Designing a nanobody against an archaeal DUF433 protein

The target is a DUF433 domain-containing protein from Archaea, possibly a single domain of it.

Target sequence: MSQVTRRIVRELHDEPHLEGRRITVQFIKEQVEERGLDPRTVADRHDLDVADVYRALTYYHDHPEEMRTIERQQQSAIEKHDHLTTDPDDVRD

Starting nanobody (VHH), 114 residues: DVQLQESGGGLVQAGGSLRLSCAASGSAFYGYDLGWWRQAPGKEREFVARIDPGDYTELADSVKGRFTISIDSAENTLALQMNRLKPEDTAVYYCFASRRLRYWGQGTQVTVSS

This is the structural model for those sequences.
Amino acid sequence: MSQVTRRIVRELHDEPHLEGRRITVQFIKEQVEERGLDPRTVADRHDLDVADVYRALTYYHDHPEEMRTIERQQQSAIEKHDHLTTDPDDVRD
Amino acid sequence: DVQLQESGGGLVQAGGSLRLSCAASGSAFYGYDLGWWRQAPGKEREFVARIDPGDYTELADSVKGRFTISIDSAENTLALQMNRLKPEDTAVYYCFASRRLRYWGQGTQVTVSS
């Protein structure tokens, strides 16, 4: 029997995501492995086949360098945001 | 960085409806929780509704059955349809986008007259 048709792509967004959806690989990994949700629950909740969930999880663990790069970019954005929130209007006289 | 701009607030009679919109910049529609919080005068900010990247929605008990959250992908906007409004719904409504950081809009006033 053929696998479910959704693939991991970078068509609508630079970060890897399910074909035709706003759901990123990282989102699926976080739902299952960080929040502890059952893959079937994640699939039912998001109108996916459970194979889509496992495909995203497989992608995450098969591409550790890409996923670490994404996580580093997110951490760098957090650090820049904290650094750049100082209001320059207080320096007037 | 994610920038958020709310619109659609105003004055409405009890029992009426309003539709709030939130335009988001950047890639906020991929991987972010999007939603709404509100704050009435003298009260703490409270959760209203959220939608996750997979379109799973959560609404506060006080608004279930009356409010609907949605995303218009063609227009890159988050919407909150508010029906059967009550005076208790009077508040400033804030759009948010959350992933590693939480970003807030400036807020839009909703006033429900009795």
């Amino acid at each position: 029997m053929s696998q479910v048709t959704r693939r991991i792509v970078r068509e609508l967004h630079d970060e890897p995501h399910l074909e035709g959806r706003r759901i990123t690989v990282q989102f699926i990994k976080e739902q299952v492995e960080e929040r502890g949700l059952d893959p079937r629950t994640v699939a039912d909740r998001h109108d996916l086949d459970v194979a889509d969930v496992y495909r995203a999880l497989t992608y995450y663990h098969d591409h550790p360098e890409e996923m670490r790069t994404i996580e580093r970019q997110q951490q760098s954005a957090i650090e820049k945001h904290d650094h750049l929130t100082t209001d320059p209007d207080d320096v007037r006289d | 960085d994610v920038q958020l701009q709310e619109s659609g607030g105003g004055l409405v009679q009890a029992g009426g409806s309003l539709r709030l919109s939130c335009a988001a910049s950047g890639s906020a529609f991929y991987g972010y929780d999007l939603g709404w919080w509100r704050q009435a005068p003298g009260k703490e900010r409270e959760f209203v509704a959220r939608i996750d990247p997979g379109d799973y929605t959560e609404l506060a008990d006080s608004v279930k059955g009356r409010f609907t959250i949605s995303i218009d992908s063609a227009e890159n906007t988050l919407a909150l349809q508010m029906n059967r409004l009550k005076p208790e719904d009077t508040a400033v409504y804030y759009c948010f986008a959350s992933r590693r950081l939480r970003y807030w809009g400036q807020g839009t006033q909703v006033t429900v007259s009795s």

The site combines target loops, including Glu11 to Thr24, with helical residues such as Gln26, Glu30, His46, Ile78 and His81. Both chains are numbered sequentially, without an antibody numbering scheme. All structures and outcomes here are computed, and none has been checked by experiment. Each change is made in the binder and judged against the parent sequence, the best design up to that point.

Variant 1, p.Ser27Gly + p.Gly54Pro, scores far below the starting design. In the parent, Ser27 of CDR1 only grazes target His13, while the backbone of Gly54 in CDR2 hydrogen-bonds to target Arg21 and His46. The variant cannot be placed reliably on the target. Proline restricts the backbone and lacks an amide hydrogen, which may disrupt CDR2, but the two changes are not separated.

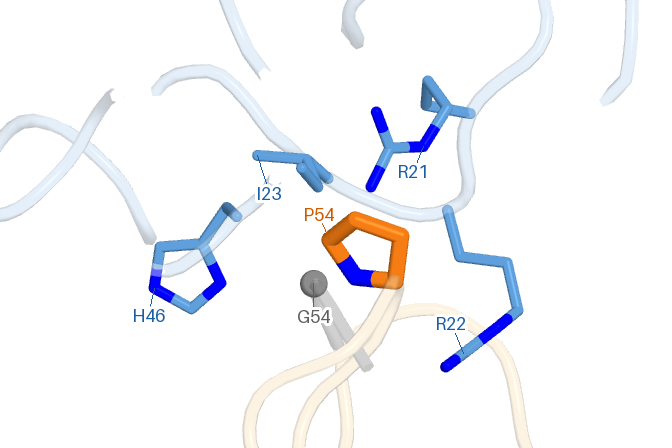
The p.Gly54Pro change laid onto the parent's pose, with the old residue in gray, the new in orange, and target Arg21, Arg22, Ile23 and His46 in blue. The close-ups each come from a single predicted structure, whose polar contacts are dashed; the text goes by what most predictions agree on, which may be fewer bonds.

Variant 2, p.Tyr30Ile in CDR1, leaves predicted affinity about level. The tyrosine rests against target Leu12, His13 and Arg22, and isoleucine against Leu12, His17 and Arg22. A sizeable aliphatic group can apparently stand in for the ring. The parent keeps Tyr30.

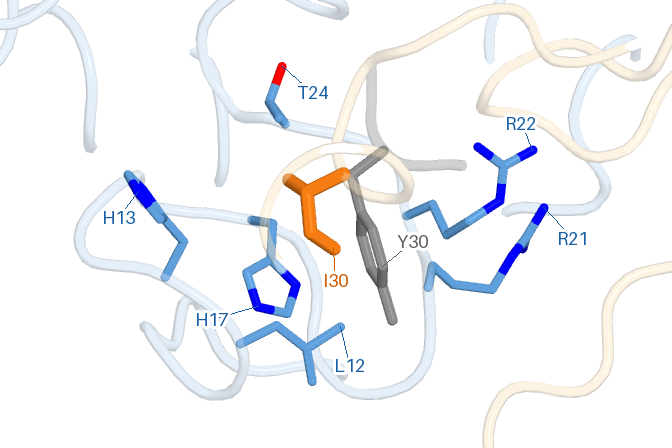
The p.Tyr30Ile change among target Leu12, His13, His17 and Arg22.

With variant 3, p.Asp55Trp + p.Arg99Lys, predicted affinity falls sharply. Asp55 in CDR2 originally forms a salt bridge with target Arg22, and Arg99 in CDR3 pairs with target Glu15 while hydrogen-bonding to Gln26. No dependable pose emerges afterwards. Tryptophan removes a charge, and lysine offers less reach and fewer hydrogen-bond donors than arginine, so either could be responsible.

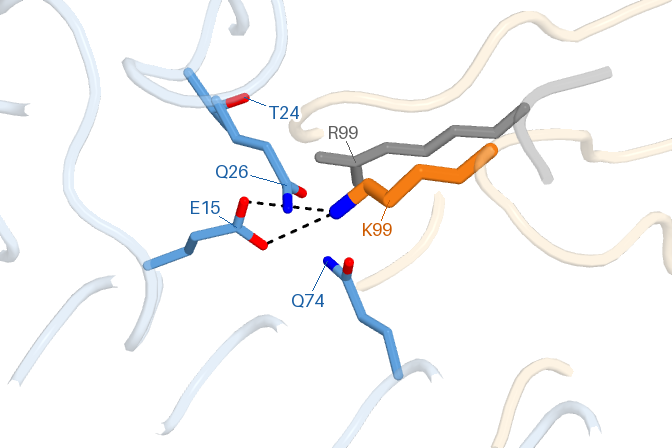
The p.Arg99Lys change near target Glu15, Thr24, Gln26 and Gln74.

Variant 4, p.Gly31Asp in CDR1, is expected to be a much weaker binder. The glycine lies lightly against target Arg22 and Thr24, and with aspartate the binding mode becomes uncertain. There may be no room for a side chain, or the new charge may be repelled by target Glu15.

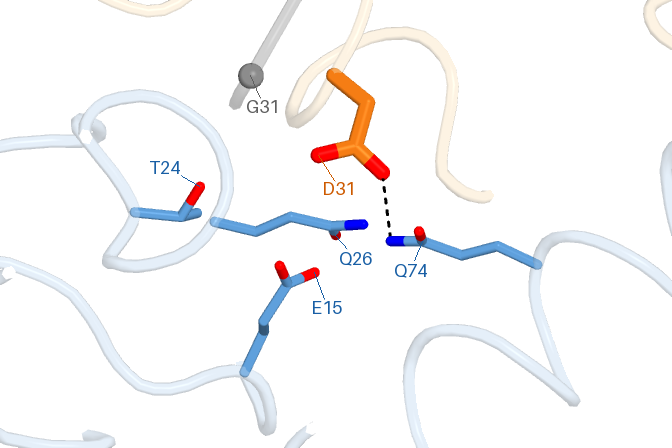
The p.Gly31Asp change with target Glu15, Thr24, Gln26 and Gln74.

Variant 5, p.Tyr56Ser in CDR2, scores above the parent. Tyrosine lies against target Arg45, which serine hardly reaches. Meanwhile, target Arg22 gains packing from binder Phe29 and trades a backbone hydrogen bond with binder Pro53 for one with Tyr32. The smaller residue may let the loops settle better around that arginine. This variant becomes the parent sequence.

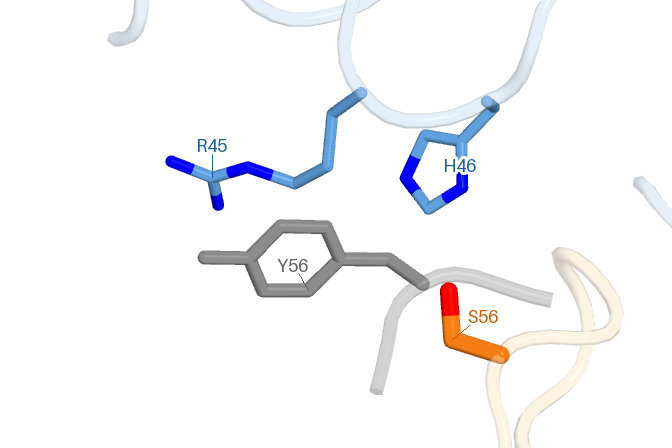
The p.Tyr56Ser change beside target Arg45 and His46.

Variant 6, p.Tyr32Gln in CDR1, is computed to be unfavorable. Both residues hydrogen-bond to target Arg22 through their backbone, so the contacts do not explain the loss. The ring may help support the loop's shape.

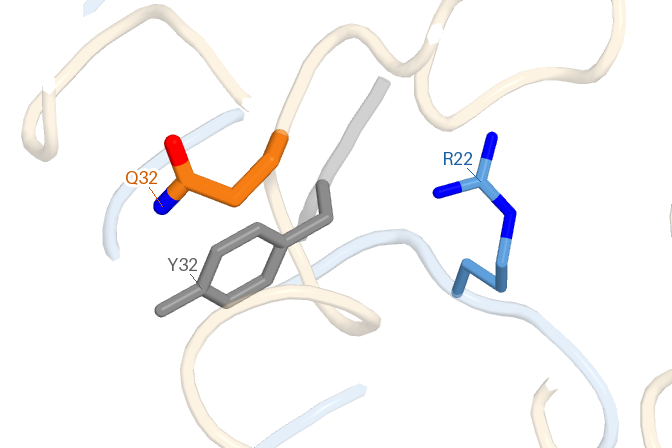
The p.Tyr32Gln change and target Arg22.

In variant 7, p.Gly54Asn + p.Leu101Val, predicted affinity rises. Where Gly54 offers a backbone hydrogen bond to target Arg21, asparagine bonds to Arg21, His46 and the backbone of Arg45, and leans on His46. In CDR3, valine keeps leucine's contact with target Ile78 and His81 but gives up Ala77. Elsewhere, binder Asn76 reaches target Leu12, while binder Asp55 loses a salt bridge to target Arg21. The richer polar network is a plausible cause, although neither change is tested alone. Both are carried forward.

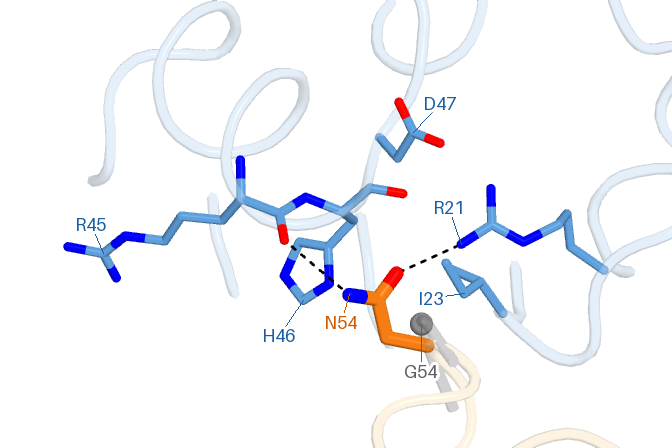
The p.Gly54Asn change among target Arg21, Ile23, Arg45 and His46.

Variant 8, p.Tyr32Trp, scores level with the parent and is not adopted. The backbone hydrogen bond to target Arg22 persists. Since glutamine also keeps that bond yet fares worse, aromatic bulk may be what matters here.

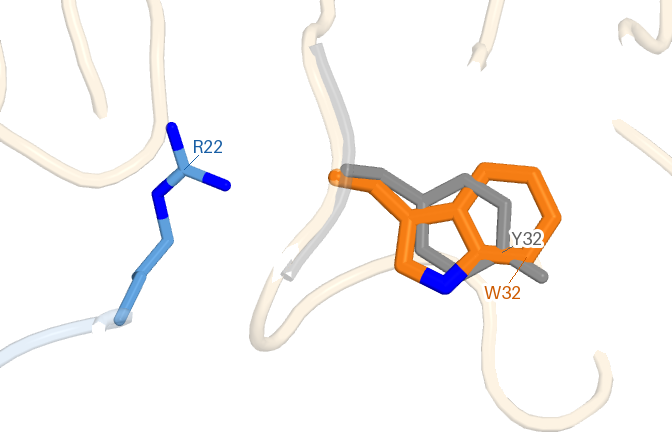
The p.Tyr32Trp change next to target Arg22.

Variant 9, p.Asp33Thr in CDR1, is expected to be a stronger binder. Neither residue makes lasting contact with the target, so the effect is probably indirect. Binder Asp55 regains its salt bridge to target Arg21. Binder Asn54 now bonds to that arginine through its backbone instead of its side chain, and meets target Ile23 while losing its bond to Arg45. Removing a charge may adjust how the neighboring loops sit. Thr33 joins the parent sequence.

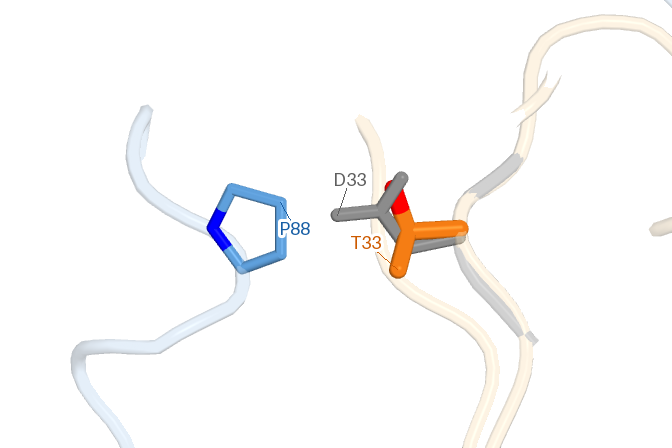
The p.Asp33Thr change with target Pro88.

Variant 10, p.Tyr30Thr + p.Arg50Asn, scores far below the parent. By now Tyr30 hydrogen-bonds to target Glu11 and spreads across Leu12, Asp14, His17 and Arg22, whereas threonine reaches only His17 and Thr24. In CDR2, Arg50 has no stable target contact, and asparagine merely brushes target Arg92. Reduced packing at binder position 30 is a reasonable explanation, but a structural role for Arg50 cannot be excluded.

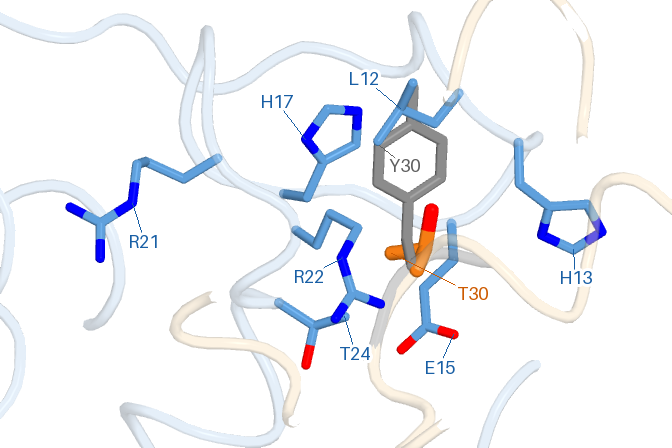
The p.Tyr30Thr change among target Leu12, His17, Arg22 and Thr24.

For variant 11, p.Asp55Gly + p.Val101Arg, predicted affinity falls steeply. The parent's Asp55 pairs with target Arg21 and its Val101 sits against target Ile78 and His81, but the variant yields no trustworthy complex. Glycine cannot form the salt bridge, and arginine brings a long, charged chain to a largely nonpolar patch near target Lys80. Either or both may matter.

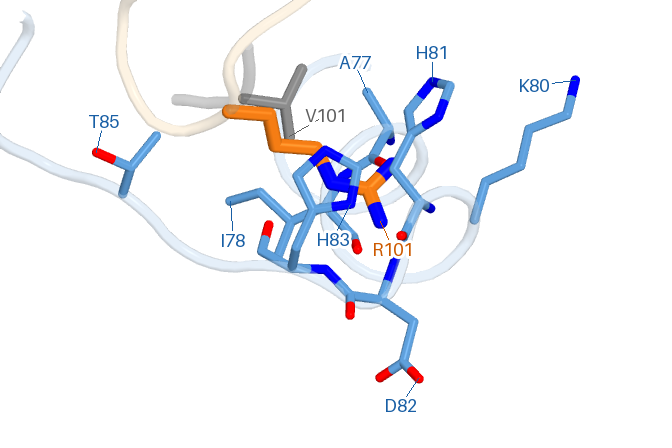
The p.Val101Arg change laid onto the parent's pose, near target Ala77, Ile78, Lys80 and His81.

Variant 12, p.Val101Thr, is computed to be strongly unfavorable. Threonine retains contact with target His81 but loses Ile78. It has nearly the shape of valine, with a hydroxyl replacing a methyl, so the result suggests that this patch needs a nonpolar partner.

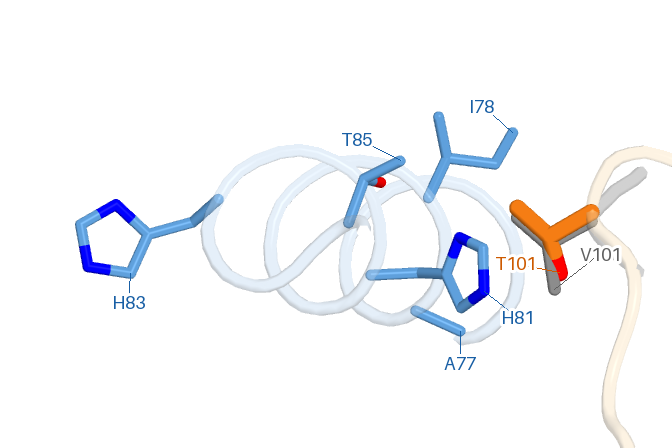
The p.Val101Thr change beside target Ala77, Ile78 and His81.

Variant 13, p.Tyr30Asp, is expected to be a far weaker binder. Tyrosine's broad contact with the target loop gives way to an unresolved pose. Aspartate is probably too small and polar to cover target Leu12, and its charge may conflict with target Glu11, Asp14 and Glu15.

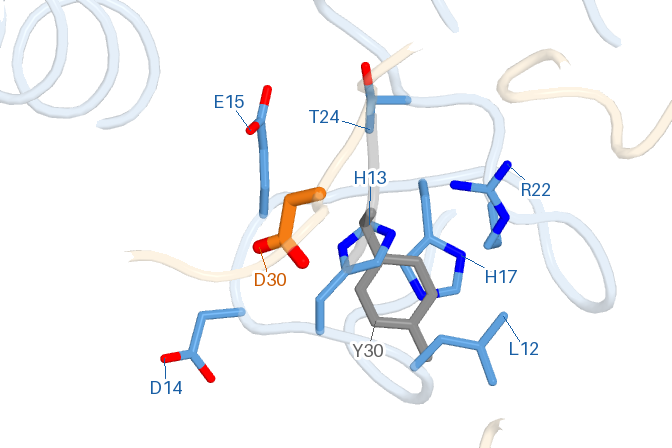
The p.Tyr30Asp change among target Leu12, Asp14, Glu15, His17 and Arg22.

Variant 14, p.Ser27Arg, is computed to be roughly neutral. Serine skims target Asp14, and arginine does no more than skim His13 and Asp14. Nearby opposite charges do not guarantee a salt bridge. Ser27 stays.

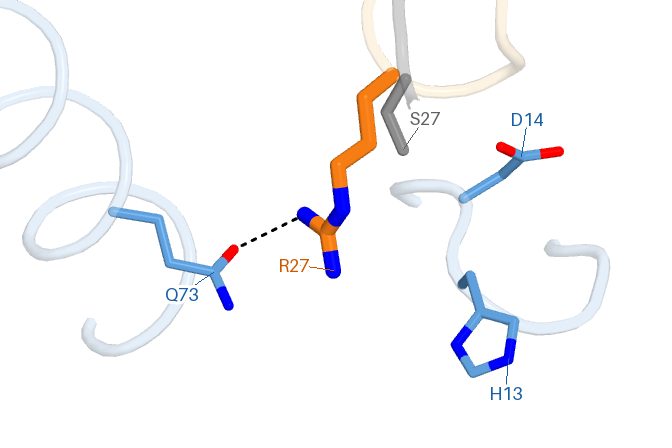
The p.Ser27Arg change near target His13, Asp14 and Gln73.

With variant 15, p.Tyr30Leu, predicted affinity holds about steady. Leucine loses the hydrogen bond to target Glu11 but covers Leu12, His13, Glu15, His17, Arg22 and Thr24. As with isoleucine, hydrophobic coverage seems to count for more than the hydroxyl. The parent is unchanged.

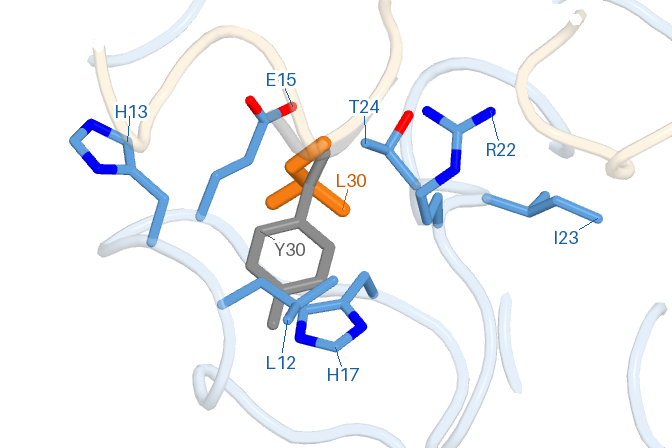
The p.Tyr30Leu change among target Leu12, His13, Glu15, His17, Arg22 and Thr24.

Variant 16, p.Tyr32Lys, scores far below the parent. The backbone bond to target Arg22 survives, but the nanobody shifts: its Asn54 loses contacts with target Arg21 and Ile23, and its Asn76 leaves target Leu12. Losing the ring while adding positive charge near an arginine may unsettle the interface.

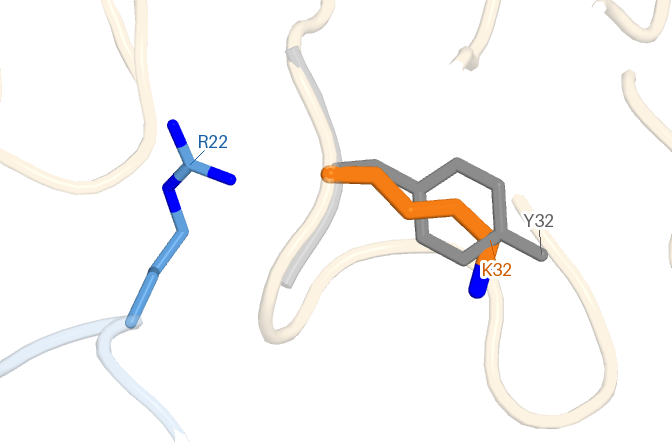
The p.Tyr32Lys change beside target Arg22.

The best design overall is variant 9, which carries p.Asp33Thr + p.Gly54Asn + p.Tyr56Ser + p.Leu101Val. It scores far above the start, with an interface predicted at moderate confidence.

Final sequence: DVQLQESGGGLVQAGGSLRLSCAASGSAFYGYTLGWWRQAPGKEREFVARIDPNDSTELADSVKGRFTISIDSAENTLALQMNRLKPEDTAVYYCFASRRVRYWGQGTQVTVSS

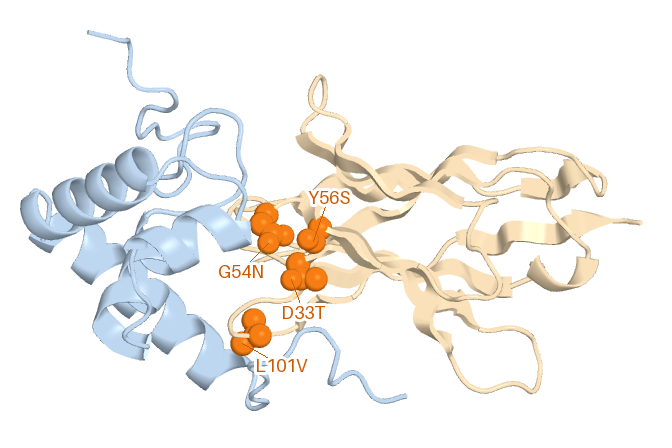
The whole final complex, with the target in pale blue, the binder in pale orange, and side chains that differ from the start as orange spheres.

The predictions favor a binder that surrounds target Arg22 with backbone hydrogen bonds from Phe29, Gly31, Tyr32 and Asp52. In CDR1 they favor a large hydrophobic residue at 30, glycine over aspartate at 31, an aromatic ring at 32, and threonine over aspartate at 33. In CDR2, Asn54 engages target Arg21 and His46, Asp55 complements the charge of Arg21, and serine is preferred to tyrosine at 56. In CDR3, Arg99 and Arg100 pair with target Glu15 and Glu30, while a nonpolar residue at 101 covers target Ile78 and His81.

The predictions argue against aspartate at binder positions 30 and 31, glutamine or lysine at 32, and threonine at 101. Threonine at 30, proline at 54, lysine at 99, arginine at 101 and replacement of Asp55 also call for caution, though each is seen only alongside another change.